# Fitting a nanobody to Endonuclease 4

How does a binder grip a surface where greasy side chains sit among acids and lysines? This mostly helical site on Endonuclease 4 from Methanobacteriales poses that problem: covering hydrocarbon is favorable, but burying an unpaired charge is costly.

Target: MKIGFSSLALFMKPLDKIFQIAKKDGFAGIEILCEGPYWPRYLINNRKKLKIDEIADLAKSCNIEIFLHAPTIDLNPASMNKGIRDETEKQTIETLNLADILNAEAITTHPGMVHRRERRIRDLAIEYSIETLKNCQDYADDIGITLSIENMPKKFSYLANCPVEHKMIVENVGSSATIDWGHANTYKNPLDILKTHNIAYFHLNDNNGLKDQHLLLGEGTSNFNYEILKCIDMGIIELNSYEDVLKSKKFLITQLGSENK

Starting nanobody: QVQLQESGGGLVQAGSSLRLACAATGSDYDILRVGWYRQAPGKQRGMVAIIRKDGKLVYADSVKGRFTISRDNAKNTVYLQMNSLKPEDTATYYCHARVIYEAGGGWVFDDYWGQGTQVTVSS

The predicted pose of the binder on its target:
């Protein structure tokens, strides 16, 4: 398993410093959280000032794979508001364009949210999500970049909050899947998410099985035994502090070595 | 500006091979990717194979294992080797380059297309 981390853990640091830190500490991947200072439109428009090409070159020379997490703040591909769906599509496409500059392996997007517990509203929101993300997928196919849809925690407001619904959305959009293993730990049967076809990569975080807590790996109830980890090609540690990222990397290495006991 | 000229198309029988070439001329732009697209009658133009800026090769699923994209930097030429051709491969094949350049206080993406070369595969 290749181990990387989300820029969330070093949020607000310049990207070039984040990549230098990843090289120093031997990470094989970085997912850029494309919010705030890493917003795709801002990075593209300031490409020279922010040394984006040099970052891509450093990542290549150090065998650091780049992933992008599309912006989600104030966006929703499932919104009842067409203006919000159109802006979500636009910024997802801008994230794909940033991936083109950075030579990213894939981008991750959320499937969207609903604001009411109502089946007909949920069905319509799913239709909107698929329509919005299929336009993004057509663009991704046209430029040869992987678009990937993440499974969400078991909470009524999230689309793709269970394996069946995640699979249905992924298949209808024609995308790859990003498997958030922490989100899966909120499901009745977490292993069902691993049956998804075309898995691009994993998000790794931990919780107690009740909600998405982003605990240090091994401090919750998520299954990190060798049999699970051997199925993972790229695992992105998604935690709020870099200290916890380093501890979680050490934990994962220990778990990967346990097959010899 | 980038100018793209395709060659190597033609009429062949199923199971045959063809090699397409795309000669690029013009100023050195920051080229993000180059590649081949195809359009069959009544279909939308779709990606066949591309070379990304980092040298990574990407293929459409329908051509994996049969088609090979390559580049000769000394000749500024991109090739598409098409083996085991099928009637479904019948299309106009277009060379494409995507560039990025600075304009209006920001960065702009632009796309350059060749004129196209016809490939017809008979049964």
């Amino acid at each position: 398993m290749k181990i990387g981390f989300s820029s969330l853990a070093l949020f607000m640091k310049p990207l070039d410093k984040i990549f230098q830190i990843a090289k120093k500490d031997g990470f094989a991947g970085i997912e850029i959280l494309c919010e705030g200072p890493y917003w795709p439109r801002y990075l593209i428009n300031n490409r020279k000032k922010l040394k984006i090409d040099e970052i891509a070159d450093l990542a290549k020379s150090c065998n650091i794979e780049i992933f992008l997490h599309a912006p989600t703040i104030d966006l929703n591909p499932a919104s009842m508001n067409k203006g919000i769906r159109d802006e979500t599509e636009k910024q997802t496409i801008e994230t794909l364009n940033l991936a083109d500059i950075l030579n990213a392996e894939a981008i991750t997007t959320h499937p969207g949210m609903v604001h009411r517990r109502e089946r007909r509203i949920r069905d319509l929101a799913i239709e909107y999500s698929i329509e919005t993300l299929k336009n993004c997928q057509d663009y991704a196919d046209d430029i040869g970049i992987t678009l990937s849809i993440e499974n969400m925690p078991k909470k009524f407001s999230y689309l793709a909050n269970c394996p069946v619904e995640h699979k249905m959305i992924v298949e209808n959009v024609g995308s790859s899947a990003t498997i958030d293993w922490g989100h899966a730990n909120t499901y009745k049967n977490p292993l069902d998410i691993l049956k998804t076809h075309n898995i691009a990569y994993f998000h790794l975080n931990d919780n107690n099985g009740l909600k998405d807590q982003h605990l240090l790996l091994g401090e919750g109830t998520s299954n990190f035994n060798y049999e699970i980890l051997k199925c993972i090609d790229m695992g992105i540690i998604e935690l709020n502090s870099y200290e916890d990222v380093l501890k979680s990397k050490k934990f994962l290495i220990t778990q990967l070595g346990s097959e010899n006991k | 500006q980038v100018q793209l000229q395709e060659s190597g198309g033609g009429l062949v029988q199923a199971g045959s091979s063809l090699r397409l070439a795309c000669a690029a001329t013009g100023s050195d732009y920051d080229i993000l990717r180059v590649g081949w697209y195809r359009q069959a009658p009544g279909k939308q133009r779709g990606m066949v194979a591309i070379i990304r800026k980092d040298g990574k090769l990407v293929y459409a699923d329908s051509v994996k294992g049969r088609f090979t994209i390559s580049r000769d930097n000394a000749k500024n030429t991109v090739y598409l080797q098409m083996n085991s051709l099928k009637p479904e491969d019948t299309a106009t094949y277009y060379c494409h380059a995507r560039v990025i350049y600075e304009a209006g206080g920001g960065w702009v993406f632009d796309d350059y297309w060749g004129q196209g070369t016809q490939v017809t595969v008979s049964s």

All structures and outcomes here are computed, with nothing measured in a lab. Numbering is sequential along each chain, without an antibody scheme. Every change is made in the nanobody, on the best design so far, called the reference.

## D54V + I100L

Q: D54 in CDR2 touches target K60 and N103, while I100 in CDR3 lies against target R47 and I101. How do valine and leucine fare?

A: The variant ranks lower. Both keep the same partners, and contacts elsewhere are both gained and lost, leaving no clear explanation.

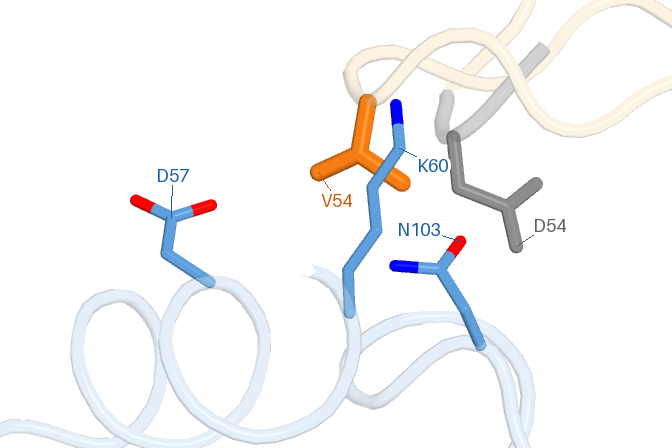
D54V beside target D57, K60 and N103, with the old side chain gray, the new one orange and target residues blue. The close-ups each come from a single predicted structure, whose polar contacts are dashed; some don't hold up in repeat predictions, and the text doesn't count them.

## D30Y + R52K + V58I + E102M

Q: D30 and E102 form salt bridges with target R47 and K48. R52 hydrogen-bonds to the target backbone at N103 and A104, and V58 touches target G144. What if all four change?

A: Predicted binding is far worse, with no reliable placement. Removing both salt-bridging acids may contribute.

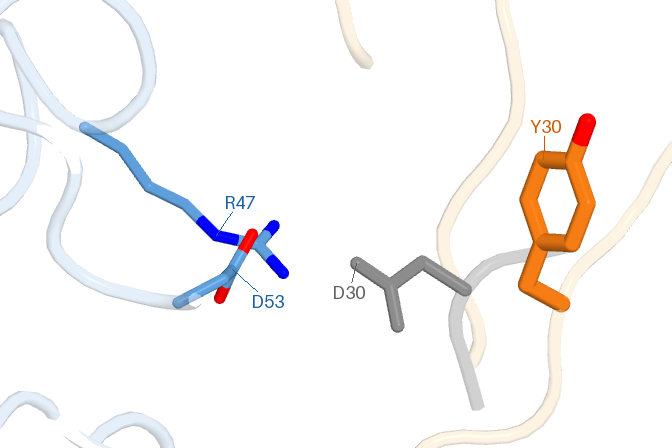
D30Y overlaid on the reference pose, near target R47 and D53.

## I50Q + I100E

Q: I50 grazes target I143 and G144, and I100 meets target R47 and I101. What happens when both turn polar?

A: This variant ranks far lower, and its pose is uncertain. Polar groups probably make poor neighbors for the target's isoleucines.

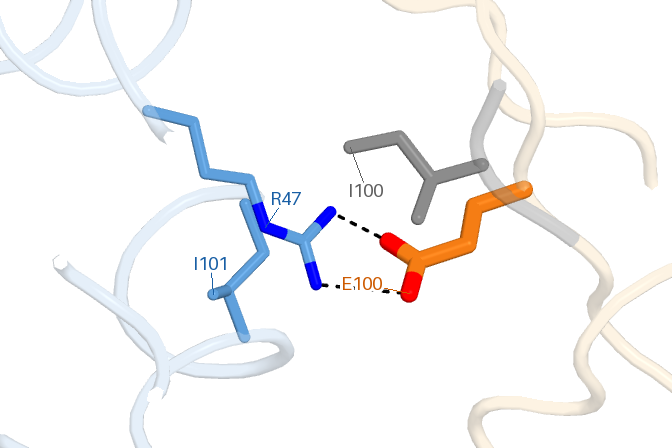
I100E beside target R47 and I101.

## R98F + I100Q + F109N

Q: In CDR3, R98 bonds to target N97, Y139 and D100, while I100 and F109 share target I101. What does rearranging this polar and greasy pattern do?

A: The ranking falls steeply, and no dependable pose emerges. Losing a charge pair along with hydrophobic cover is a plausible cause.

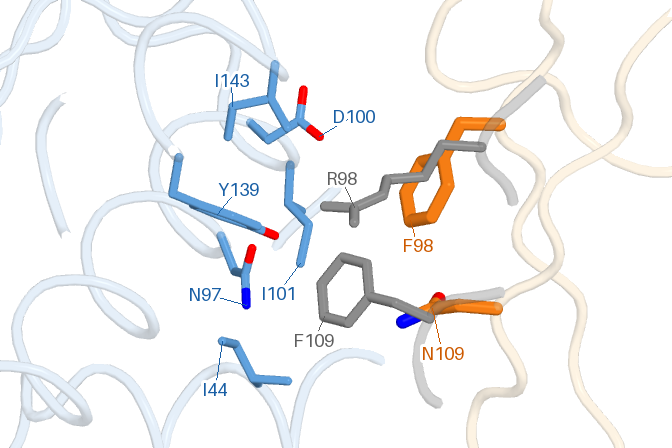
R98F and F109N among target I44, N97, D100, I101 and Y139.

## R52K + D54Y + A103S

Q: R52 and D54 both touch target N103, whereas the binder's A103 has no steady partner. How does this trio do?

A: It is predicted to bind far worse, with unresolved geometry. Lysine may not reproduce arginine's hydrogen bonds, or tyrosine may crowd the site.

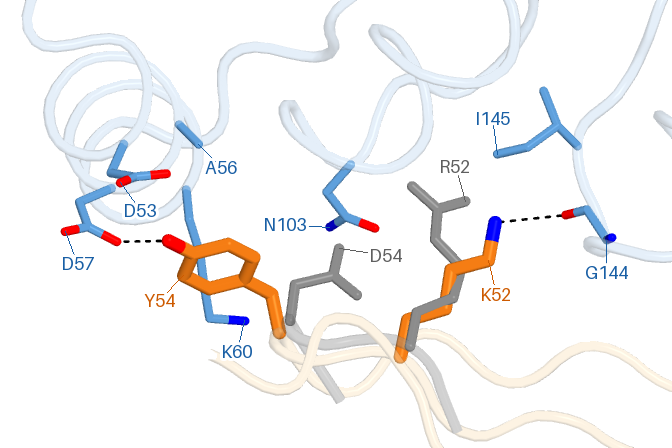
D54Y and R52K near target K60, N103 and G144.

## V58I + W107L + F109Y

Q: V58 touches target G144, W107 spans target I44, N45, R47 and K48, and F109 covers target I44, N97 and I101. What comes of reshaping them?

A: The variant ranks far lower and cannot be placed reliably. Tyrosine's hydroxyl might suit the greasy patch poorly, but no change is isolated.

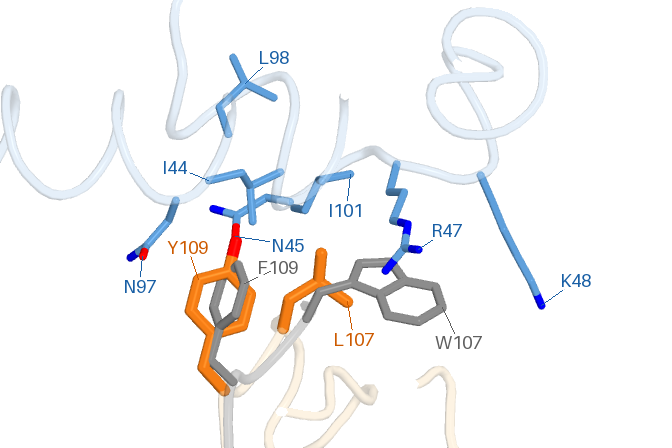
W107L and F109Y with target I44, R47, N97 and I101.

## R33L + R52Q + R98K + F109S

Q: R33 and R98 pair with target D100, R52 holds the target backbone, and F109 covers target isoleucines. What follows from replacing them?

A: Modelled binding is much worse, with no trustworthy pose. Polar bonds and packing probably suffer together.

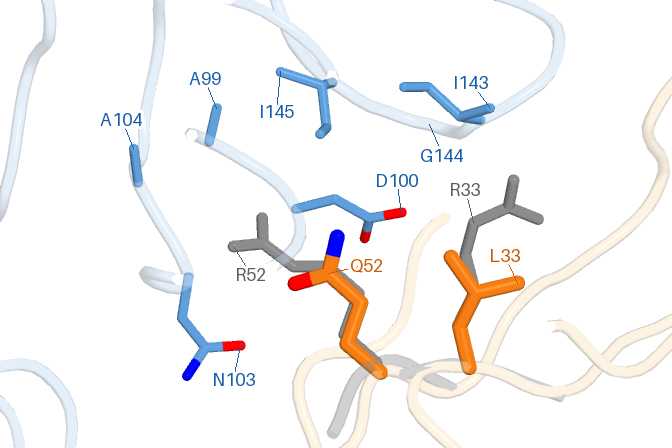
R52Q and R33L overlaid on the reference pose, near target D100, N103 and I143.

## L32F + R52S + G105R

Q: L32 in CDR1 rests on target I101, R52 bonds to target N103 and A104, and G105 brushes target N45. How does resizing them play out?

A: It ranks far lower, and placement is uncertain. Serine is likely too short for arginine's bonds, though added bulk elsewhere could also matter.

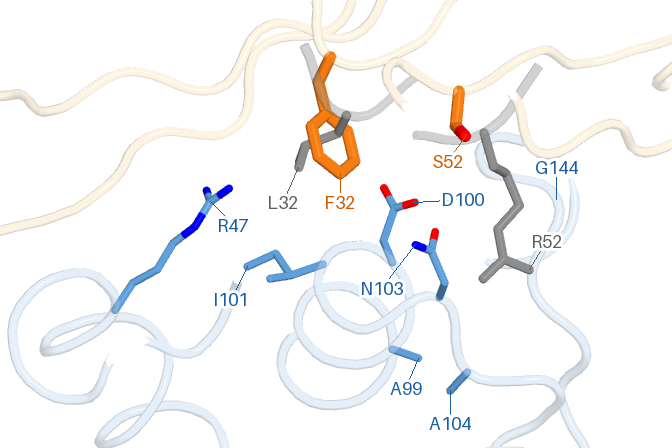
L32F and R52S beside target I101, N103 and A104.

## R33N + K53R + G106E

Q: R33 pairs with target D100 and touches I143, K53 sits near the like charge of target R47, and G106 skims target N45. What do these changes bring?

A: The variant ranks higher and becomes the reference. N33 hydrogen-bonds to target D100, and E106 has no steady contact. R53 remains near target R47 but adds a salt bridge to target D53 and a hydrogen bond to the target backbone at I101. Those bonds may help, although all three changes share the result.

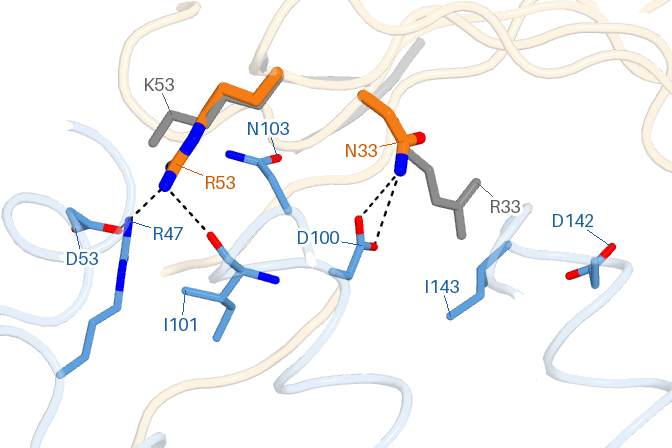
K53R and R33N with target R47, D53, D100 and I101.

## Y29S + D54V + I100L + W107V

Q: Y29 has no steady contact, D54 touches target K60 and N103, I100 meets target R47 and I101, and W107 lies along the target's I44 helix. How do they fare when changed together?

A: Predicted binding improves, and all four are carried forward. V54 adds packing against target A56, L100 keeps the same partners, and S29 stays free. V107 touches target I44 and bonds through its backbone to target N45. Nearby, R52 gains a salt bridge to target D100, while R53 loses its own to target D53.

D54V + I100L ranked lower earlier, so the difference presumably lies in the other two changes or the new background.

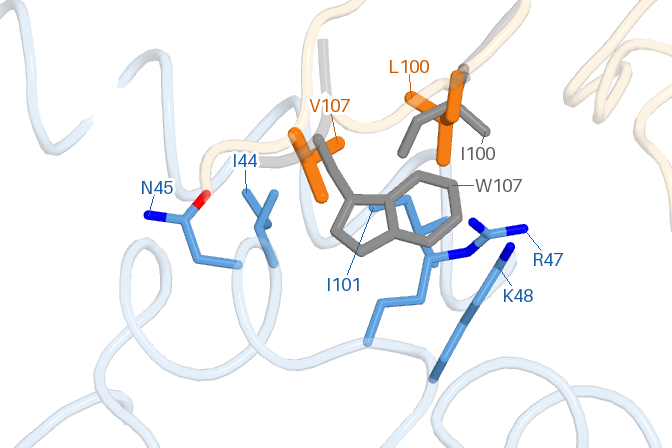
W107V and I100L near target I44, N45, R47 and I101.

## I31V + Y101I

Q: Neither I31 nor Y101 of the binder steadily touches the target. Does trimming them matter?

A: This variant ranks higher and takes over as the reference. Neither new residue makes a steady contact, so the contacts do not explain the gain.

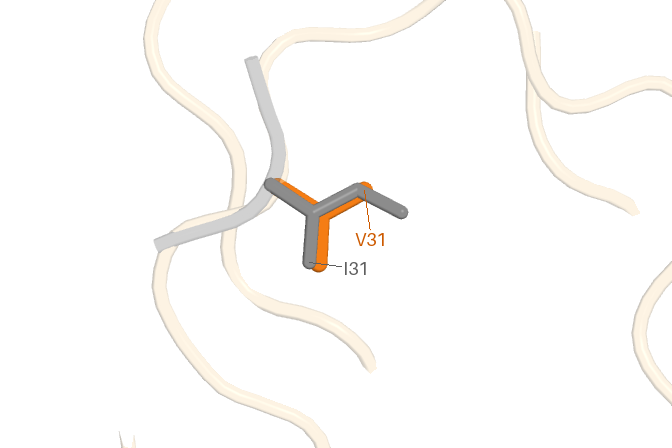
I31V, with no target residue close enough to draw.

## R98K + E102Q

Q: R98 bonds to target N97, Y139 and D100, and E102 pairs with target K48. What do close chemical relatives do here?

A: They rank far lower. K98 keeps only the bond to target Y139, and Q102 merely grazes target N45. Losing both salt bridges is the likely cost: lysine retains arginine's charge but lacks its broad, forked hydrogen-bonding tip.

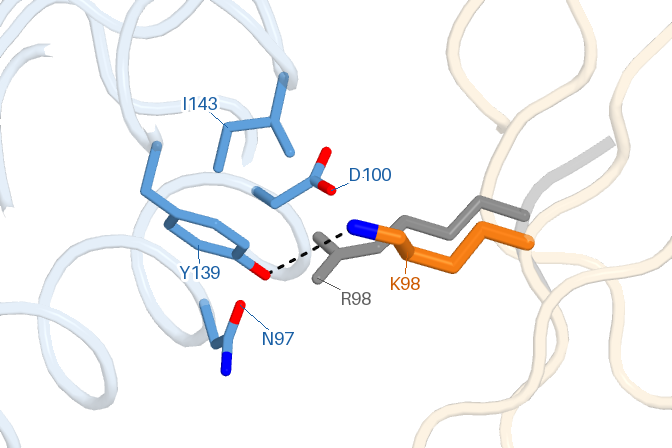
R98K among target N97, D100, Y139 and I143.

## L32G + R52L + V54G

Q: L32 lies against target D100 and I101, R52 bonds to target D100, N103, A104 and G144, and V54 touches target A56, K60 and N103. What if all three shrink?

A: The variant is predicted to bind far worse. G32 loses steady contact, L52 only touches target G144, and G54 makes just backbone bonds. R53 now pairs with target D100, apparently too little to offset the lost packing and bonds.

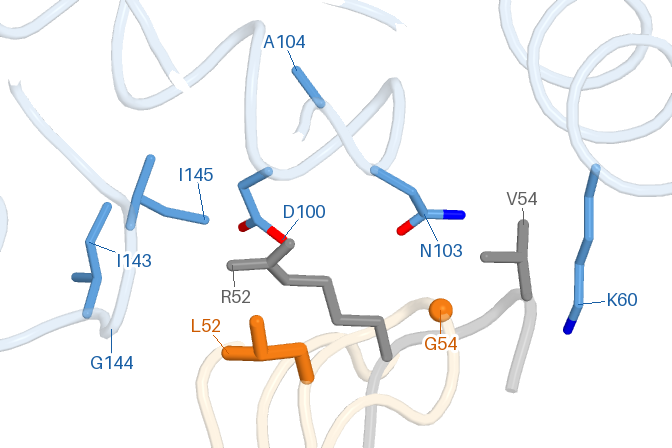
R52L and V54G near target K60, D100, N103 and G144.

## I50L + G105L + F109L

Q: I50 touches target I143, G105 brushes target N45, and F109 covers target I44, N97 and I101. How does leucine serve in each place?

A: The ranking drops sharply. L50 and L105 keep similar contacts, but L109 reaches only target N97. Uncovering the target's I44 and I101 is the likeliest reason.

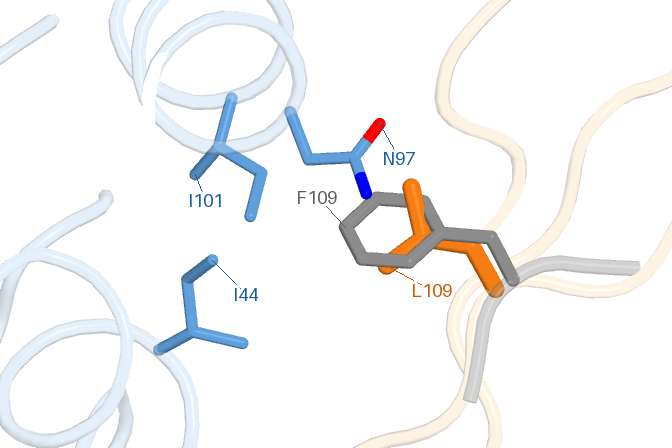
F109L beside target I44, N97 and I101.

## D30V + R53K + G105A

Q: D30 pairs with target R47, R53 now engages target D53 and D57, and G105 skims target N45. Where does this combination land?

A: It ranks far below the reference, without a reliable pose. Valine cannot form D30's salt bridge, though either other change could contribute.

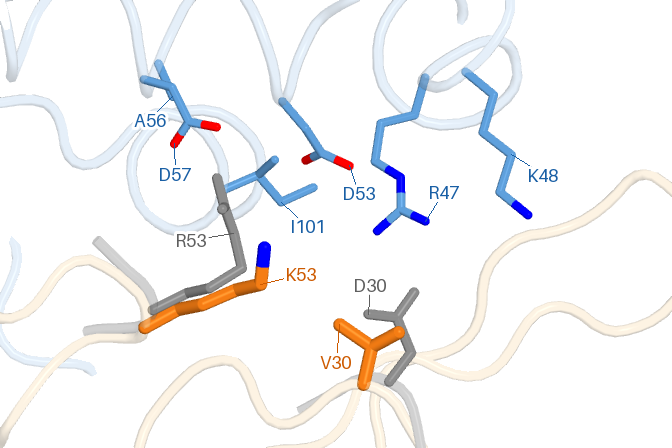
R53K and D30V with target R47, D53 and D57.

## The resulting design

The best design carries Y29S + I31V + R33N + K53R + D54V + I100L + Y101I + G106E + W107V. It ranks far higher than the start, with a confidently predicted interface.

Final nanobody: QVQLQESGGGLVQAGSSLRLACAATGSDSDVLNVGWYRQAPGKQRGMVAIIRRVGKLVYADSVKGRFTISRDNAKNTVYLQMNSLKPEDTATYYCHARVLIEAGGEVVFDDYWGQGTQVTVSS

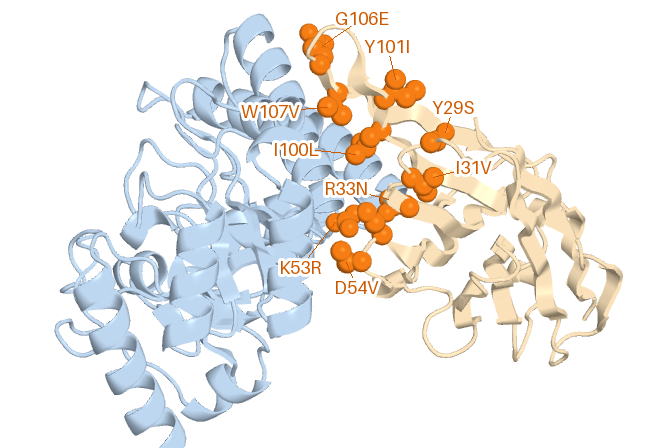
The final complex, with the target pale blue, the binder pale orange and side chains that differ from the start as orange spheres.

## What this target wants

The predictions favor hydrophobic cover surrounded by matched charges. Binder L32, L100 and aromatic F109 cover target I101, and F109 and V107 reach target I44. Arginines at binder positions 52 and 98 pair with target D100 and hydrogen-bond around it. Binder acids D30 and E102 meet target R47 and K48, while binder R53 and K56 meet target D57 and E105.

Every variant combines changes, so individual preferences remain inferences. Still, all variants replacing binder D30, L32, R52, R98, E102 or F109 rank far lower, as do those making binder position 100 polar. The predictions leave room for smaller residues at binder positions 33 and 107, but favor keeping the salt bridges and the phenylalanine, and avoiding lysine in place of the interface arginines.